# Reshaping a nanobody against Ribonuclease 3

The target is the RNase III domain of Ribonuclease 3 from *Azorhizobium caulinodans*.

Target sequence: FAALEARLGHSFADRSHLVLALTHISSVKGQAVRVRSYQRLEFLGDHVLGSVVSHMLYAAFPKAEEGELSRRLAELVREEACAEVAQDMGLGPYLRLGPGEAQSGARQRRAILADVAEAVVAAVYLDGG

Starting nanobody, numbered sequentially along the chain: QLQLVESGGGLVQAGGSMRLSCAASGSAVFYVDGWHRQAPGKQRELVAAIVRHLLNYDDSVKGRFTISRDNTKNTVYLQMNSLKVEDTAVYYCARTVYTVFGPETYWGQGTQVTVSS

Co-folded model of the target and the binder:
Amino acid sequence: FAALEARLGHSFADRSHLVLALTHISSVKGQAVRVRSYQRLEFLGDHVLGSVVSHMLYAAFPKAEEGELSRRLAELVREEACAEVAQDMGLGPYLRLGPGEAQSGARQRRAILADVAEAVVAAVYLDGG
Amino acid sequence: QLQLVESGGGLVQAGGSMRLSCAASGSAVFYVDGWHRQAPGKQRELVAAIVRHLLNYDDSVKGRFTISRDNTKNTVYLQMNSLKVEDTAVYYCARTVYTVFGPETYWGQGTQVTVSS
């Protein structure tokens, strides 16, 4: 994980959050599969990401009204943008998938990569930072 | 560690053009690249900023300056046209990285631009 942590700009004190963020539901067996995969982290990460990007836009565009800031936020955090972030960070190789999903090309699937990007943001947030 | 290195400054006649470059070392996910300038005896001021395709310019340089970015070279440019004596300053590139822990700004060492009449 050291190479991934370097690309993230964060060294985890507890890598369990990072491992969970990289765990697709297809790789988990038994009960409570949605709790033992990245779904809850994705939920948190959506809101944390919105906060981080909103701060960036607020500071970078001091003359823009809130409606314009909202439109720019939506553009920067939409599925396509999050998938590109995940690709640039090289998240695909670290993703834990079931064999069927791995064989179907899920490591490159934009919807999955976008969800994982949000989950990783949540993992960084919870590690405290 | 993120480091920024400016180049391209120097002496130019009023009405002329000049391009500044800023090569970044290191990576970040959410960040703003910008150019700032500081004239003698004045405070450092924002000239232009870029977030992906979204651009912001100070009113004093609108229509004359263009900020752009080459992602393959991790390099930010400032194209300065129709230069005025008032544009004389030390120009600094900056990257402000936004994380869940807040912003952090990294600065280059600065490059002098002198516009002669």

All structures and outcomes here come from computed predictions, not measurements.

## Around the binding loops

Problem: Binder Leu54 rests against target Phe61 and Arg72, and binder Pro103 against target His55. Do you think Leu54Asp + Pro103Ser pushes predicted affinity up or down?

Solution: Up, and this candidate becomes the baseline. Asp54 keeps the Phe61 contact and forms a salt bridge with Arg72, while Ser103 only grazes His55. The charge pairing plausibly helps, though neither substitution is tested alone.

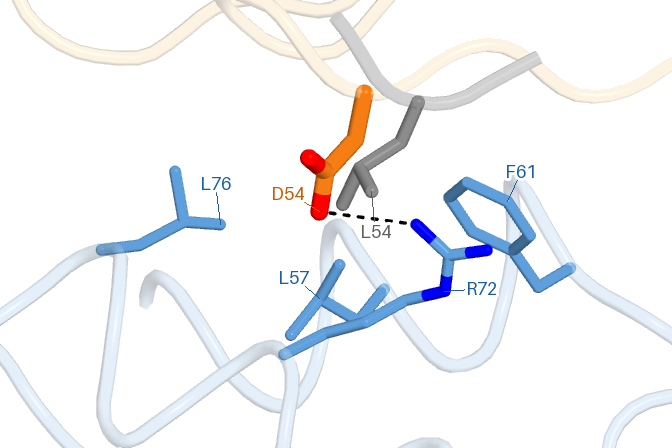
Leu54Asp, with the old side chain gray, the new one orange, and target residues including Phe61 and Arg72 blue. Each close-up shows one of several predicted models, with close polar atoms joined by dashes; the text goes by what most predictions agree on, which may be fewer bonds.

Problem: Binder Phe30 sits among target Leu49, Val52, Val53, Met56 and Val121; binder Leu55 brushes target Phe61 and Arg72. Would the nanobody bind better or worse after Phe30Leu + Leu55Thr?

Solution: Worse, by prediction. Leu30 no longer reaches Leu49 or Val121, Thr55 stays peripheral, and binder Arg52 loses its salt bridge to target Asp88. Either substitution could be responsible.

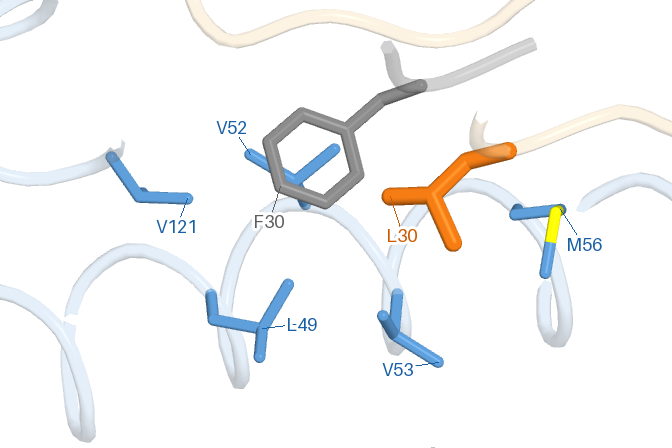
Phe30Leu beside target Leu49, Met56 and Val121.

Problem: Binder Arg52 touches target Leu76 and pairs with Glu84 and Asp88. Binder Asn56 hydrogen-bonds to the target's Ala60 backbone and touches Phe61. Could Arg52Trp + Asn56Val weaken the interaction?

Solution: Yes, the predicted weakening is large. Trp52 gains hydrophobic contacts and a hydrogen bond to the Leu76 backbone, while Val56 keeps only Phe61. These apparently cannot replace the salt bridges and the bond to Ala60.

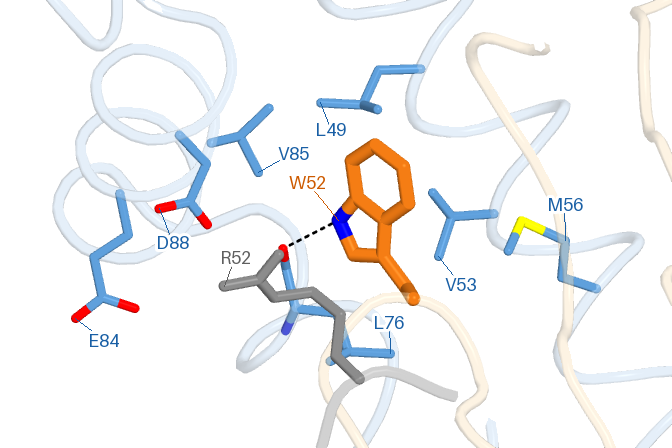
Arg52Trp near target Leu76, Glu84 and Asp88.

Problem: In CDR3, binder Tyr98 lies on target His55 and Met56, and binder Thr99 on target Gly129. In your view, does Tyr98Ser + Thr99Val move affinity up or down?

Solution: Far down, as computed. Ser98 hydrogen-bonds to the target's Val52 backbone, and Val99 makes only glancing contacts. Losing the aromatic ring's broad packing surface may outweigh the new bond.

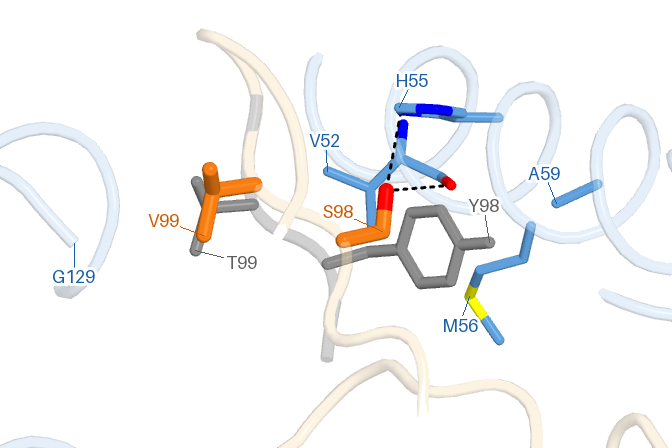
Tyr98Ser + Thr99Val with target His55, Met56 and Gly129.

Problem: Binder Ser27 touches target Arg7, while binder Phe30 covers the hydrophobic patch around target Met56. Would binding be better or worse after Ser27Ile + Phe30Glu?

Solution: Much worse, the prediction says. Ile27 adds target Ala6, but Glu30 retains only target Val52 and Met56, and binder Arg52 loses its salt bridges. Placing a charge against nonpolar side chains is probably costly.

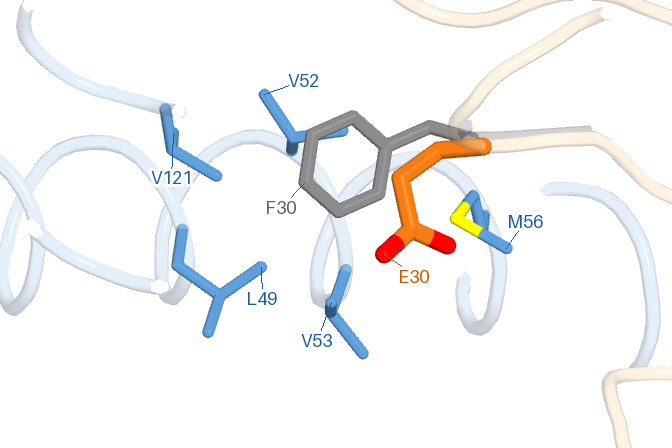
Phe30Glu among target Leu49, Val52 and Met56.

Problem: Binder Tyr98 contacts target His55 and Met56; binder Val100 contacts target Val52 and Tyr125. Could Tyr98Phe + Val100Pro weaken the interaction?

Solution: Unlikely; it is predicted to strengthen it, and both substitutions join the baseline. Phe98 adds target Ala59, and Pro100 adds target Val48. Shedding a hydroxyl may suit this largely nonpolar surface, and proline may steady the loop.

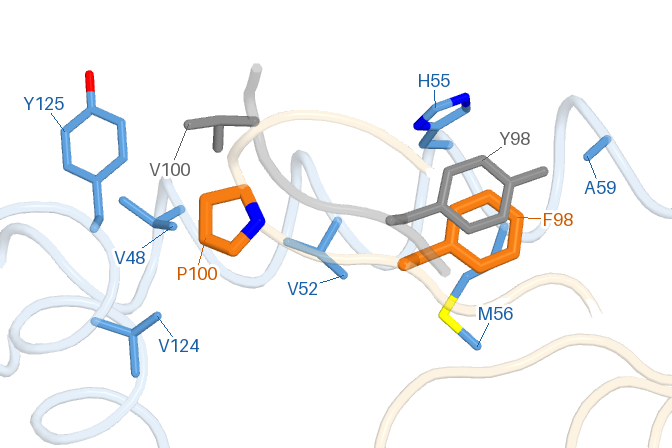
Tyr98Phe + Val100Pro against target Val48, His55, Ala59 and Tyr125.

## CDR1 and its neighbours

Problem: Binder Phe30 now touches target Leu49, Val52, Met56, Val85, Met89 and Val121; binder Tyr31 skims target Met56. Which way would you expect Phe30Leu + Tyr31Lys to push affinity?

Solution: Up, as modelled, giving a new baseline. Leu30 contacts Met56 and Met89, Lys31 remains marginal, and binder Val29 gains a backbone-to-backbone hydrogen bond with target Arg7. CDR1 may settle more favorably. Since Phe30Leu fares worse alongside Leu55Thr, the accompanying substitution or the changed baseline seems to matter.

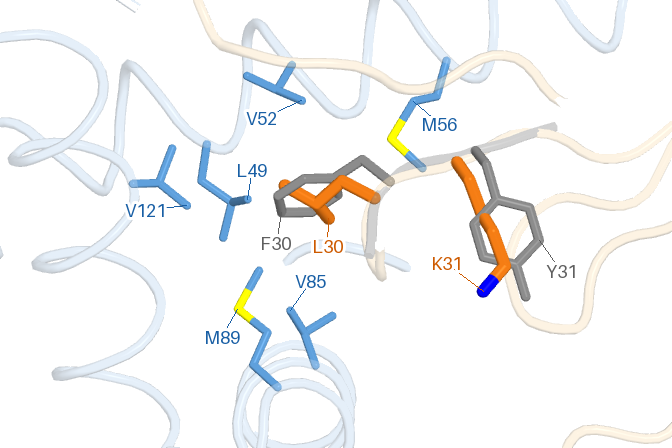
Phe30Leu + Tyr31Lys near target Met56 and Met89.

Problem: Binder Leu30 meets target Met56 and Met89; binder Pro100 nestles among target Val48, Val52, Val124 and Tyr125. Would the nanobody bind better or worse after Leu30Tyr + Pro100Ala?

Solution: Worse, in the prediction. Tyr30 trades Met89 for target Leu49, Val52 and Val121, and Ala100 keeps only Tyr125. Binder Val29 also loses its backbone bond, so poorer seating of either loop could explain the decline.

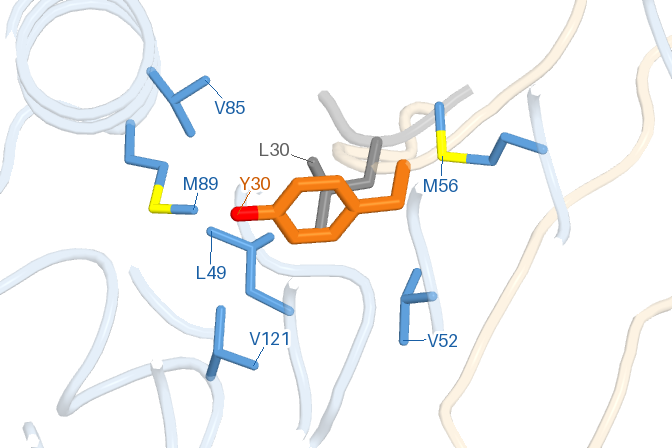
Leu30Tyr with target Leu49, Met56, Met89 and Val121.

Problem: Binder Ala49 touches target Ala60, whose backbone hydrogen-bonds with binder Asn56. Could Ala49Asp + Asn56Thr weaken the interaction?

Solution: Yes, it is predicted to weaken it greatly. The candidate cannot be placed reliably on the target, so no contacts explain the result. A charge in a tight space or a disrupted hydrogen bond is conceivable.

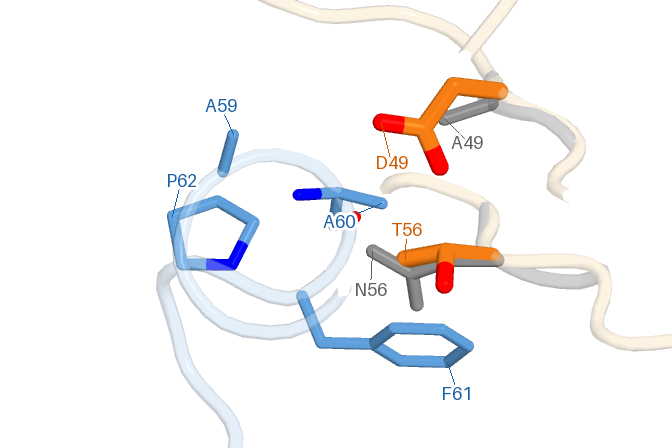
Ala49Asp + Asn56Thr laid onto the baseline's pose, beside target Ala60 and Phe61.

Problem: Binder Ser27 now only brushes target Ala6 and Arg7, while binder Leu30 leans on target Met56 and Met89. Would you say Ser27Leu + Leu30His sends affinity up or down?

Solution: Down, as computed. Leu27 contacts Arg7, His30 exchanges Met89 for target Leu49 and Val52, and binder Arg52 loses target Asp88. Histidine may be too polar for this patch.

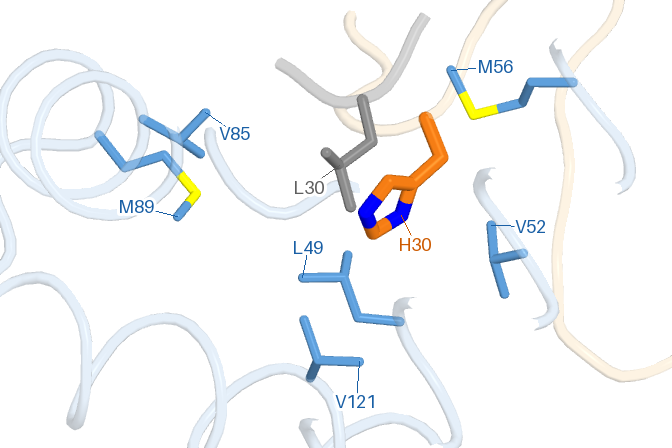
Leu30His among target Leu49, Val52, Met56 and Met89.

Problem: Binder Val51 presses against target Met56, which binder Lys31 scarcely reaches. Would binding be better or worse after Lys31Phe + Val51Tyr?

Solution: Far worse, by prediction. Phe31 stays marginal and Tyr51 adds target Leu76, but binder Leu30 and Ala49 lose target Met89 and Ala60, respectively. The added bulk may displace neighbouring contacts.

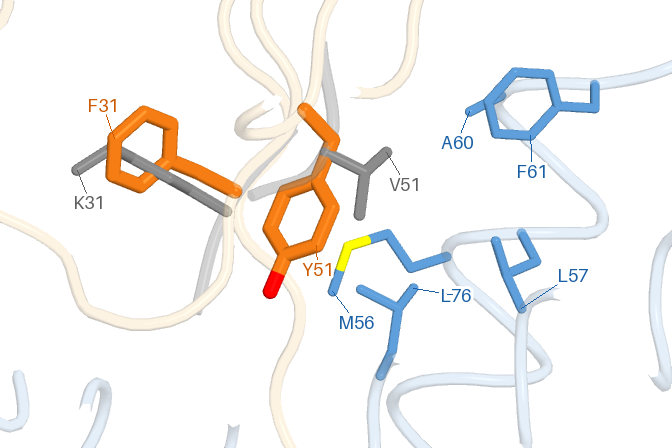
Lys31Phe + Val51Tyr near target Met56, Ala60 and Leu76.

## CDR2 and the flanking loops

Problem: Binder Arg52 bridges to target Glu84 and Asp88; binder Asn56 engages target Phe61 and the Ala60 backbone. Could Arg52Thr + Asn56Ser weaken the interaction?

Solution: Yes, weaker binding is expected. Ser56 preserves the asparagine's contacts, whereas Thr52 merely grazes target Leu76. The missing salt bridges are the likelier cause.

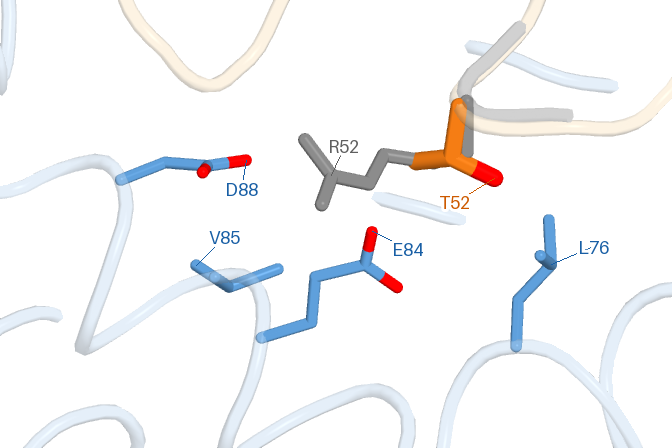
Arg52Thr beside target Leu76, Glu84 and Asp88.

Problem: Binder Ala28 lightly touches target Ala6 and Arg7; binder Phe98 covers target His55, Met56 and Ala59. Do you think Ala28Gly + Phe98Tyr pushes affinity up or down?

Solution: Sharply down, as modelled. Tyr98 loses Ala59, Gly28 hardly meets the target, and binder Leu30 loses target Met89. These modest changes do not fully explain the drop; the restored hydroxyl and glycine's flexibility may both contribute.

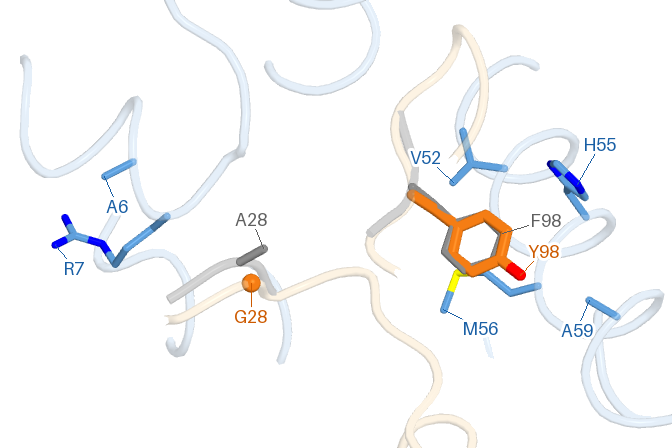
Ala28Gly + Phe98Tyr with target Arg7, His55, Met56 and Ala59.

Problem: Binder Leu30 rests on target Met56 and Met89, and binder Ser103 skims target His55. Would the nanobody bind better or worse after Leu30Lys + Ser103Val?

Solution: Much worse, according to the prediction, with no dependable arrangement of the complex to inspect. As with glutamate at binder position 30, a charge probably suits the hydrophobic patch poorly.

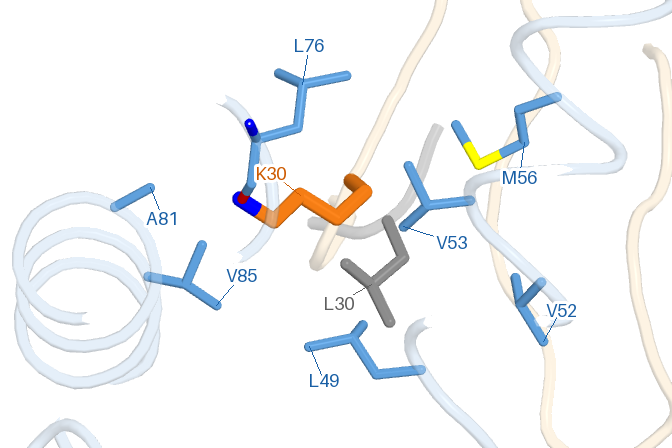
Leu30Lys near target Leu49, Val52 and Met56.

Problem: Binder Val29 bonds to the target's Arg7 backbone and touches Asp88 and Met89; binder Ala49 abuts target Ala60. Could Val29Lys + Ala49Phe weaken the interaction?

Solution: Yes, the computed loss is large. The binding geometry is too uncertain to assign contacts, though either larger side chain might crowd the interface.

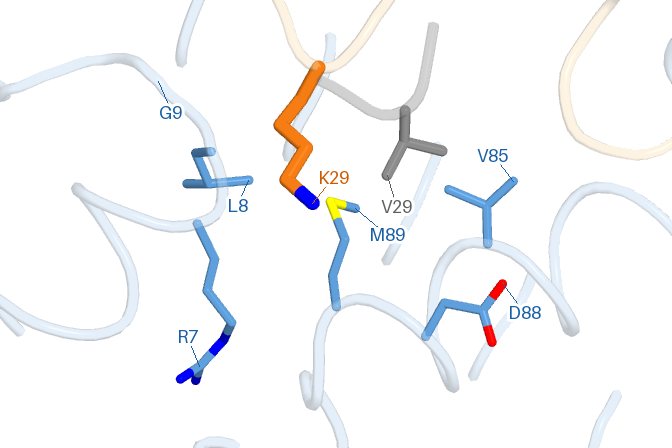
Val29Lys beside target Arg7, Asp88 and Met89.

Problem: Binder Asp54 touches target Phe61 and pairs with Arg72; binder Thr99 now just brushes target Leu8, Gly9 and Val52. In your opinion, does Asp54Phe + Thr99Val move affinity up or down?

Solution: Far down, by prediction. Phe54 spreads over target Phe61, Arg72, Glu75 and Leu76, and Val99 meets target Gly9 and Gly129. The extra packing apparently cannot offset losing the salt bridge and contacts with target Ala60, Pro62 and Met89.

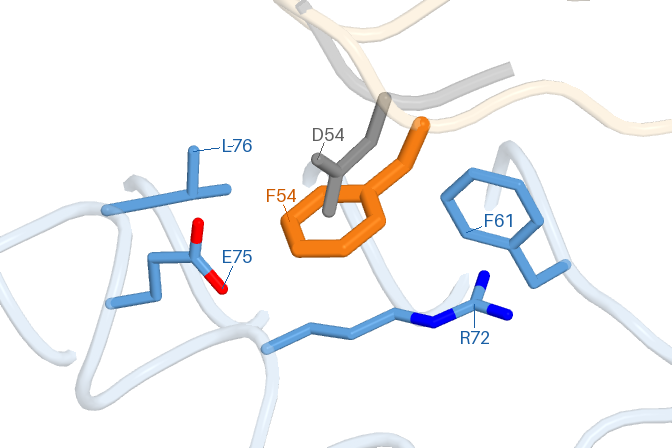
Asp54Phe with target Phe61, Arg72, Glu75 and Leu76.

Problem: Binder Ala49 sits against target Ala60, and binder Asn56 bonds to that residue's backbone. Would binding be better or worse after Ala49Phe + Asn56Phe?

Solution: Far worse, as modelled. Both rings reach target Phe61, but the hydrogen bond to Ala60 disappears, as does the one between binder Val29 and target Arg7. Bulky rings seem a poor exchange for these polar links.

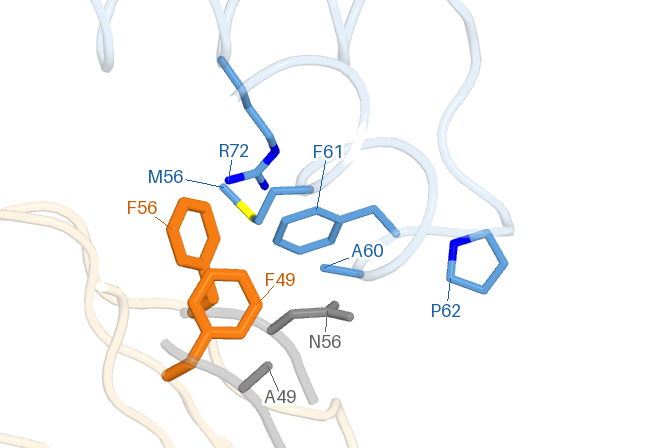
Ala49Phe + Asn56Phe near target Ala60, Phe61 and Arg72.

## The whole interface

The best design carries Phe30Leu + Tyr31Lys + Leu54Asp + Tyr98Phe + Val100Pro + Pro103Ser. It is predicted to bind far better than the starting nanobody, with a confidently modelled interface.

Final sequence: QLQLVESGGGLVQAGGSMRLSCAASGSAVLKVDGWHRQAPGKQRELVAAIVRHDLNYDDSVKGRFTISRDNTKNTVYLQMNSLKVEDTAVYYCARTVFTPFGSETYWGQGTQVTVSS

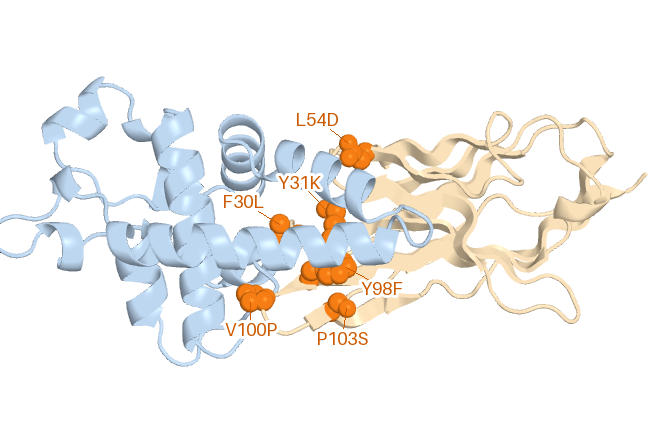
The final complex, with the target pale blue, the binder pale orange and side chains that differ from the start as orange spheres.

Because substitutions come in pairs, individual preferences are inferences. The predictions favor nonpolar binder side chains on the target's helices: Leu30 against Met56 and Met89, Phe98 against His55, Met56 and Ala59, and Pro100 against Val48, Val52, Val124 and Tyr125.

Around that core, they favor complementary charges, with binder Arg52 facing target Glu84 and Asp88, and binder Asp54 facing target Arg72. They also favor keeping the hydrogen bonds from binder Val29 and Asn56 to the target's backbone.

On the binder, the predictions argue against charged or polar side chains at position 30, added bulk at 49 and 51, nonpolar residues at 56, and trading salt bridges for aromatic packing at 52 or 54.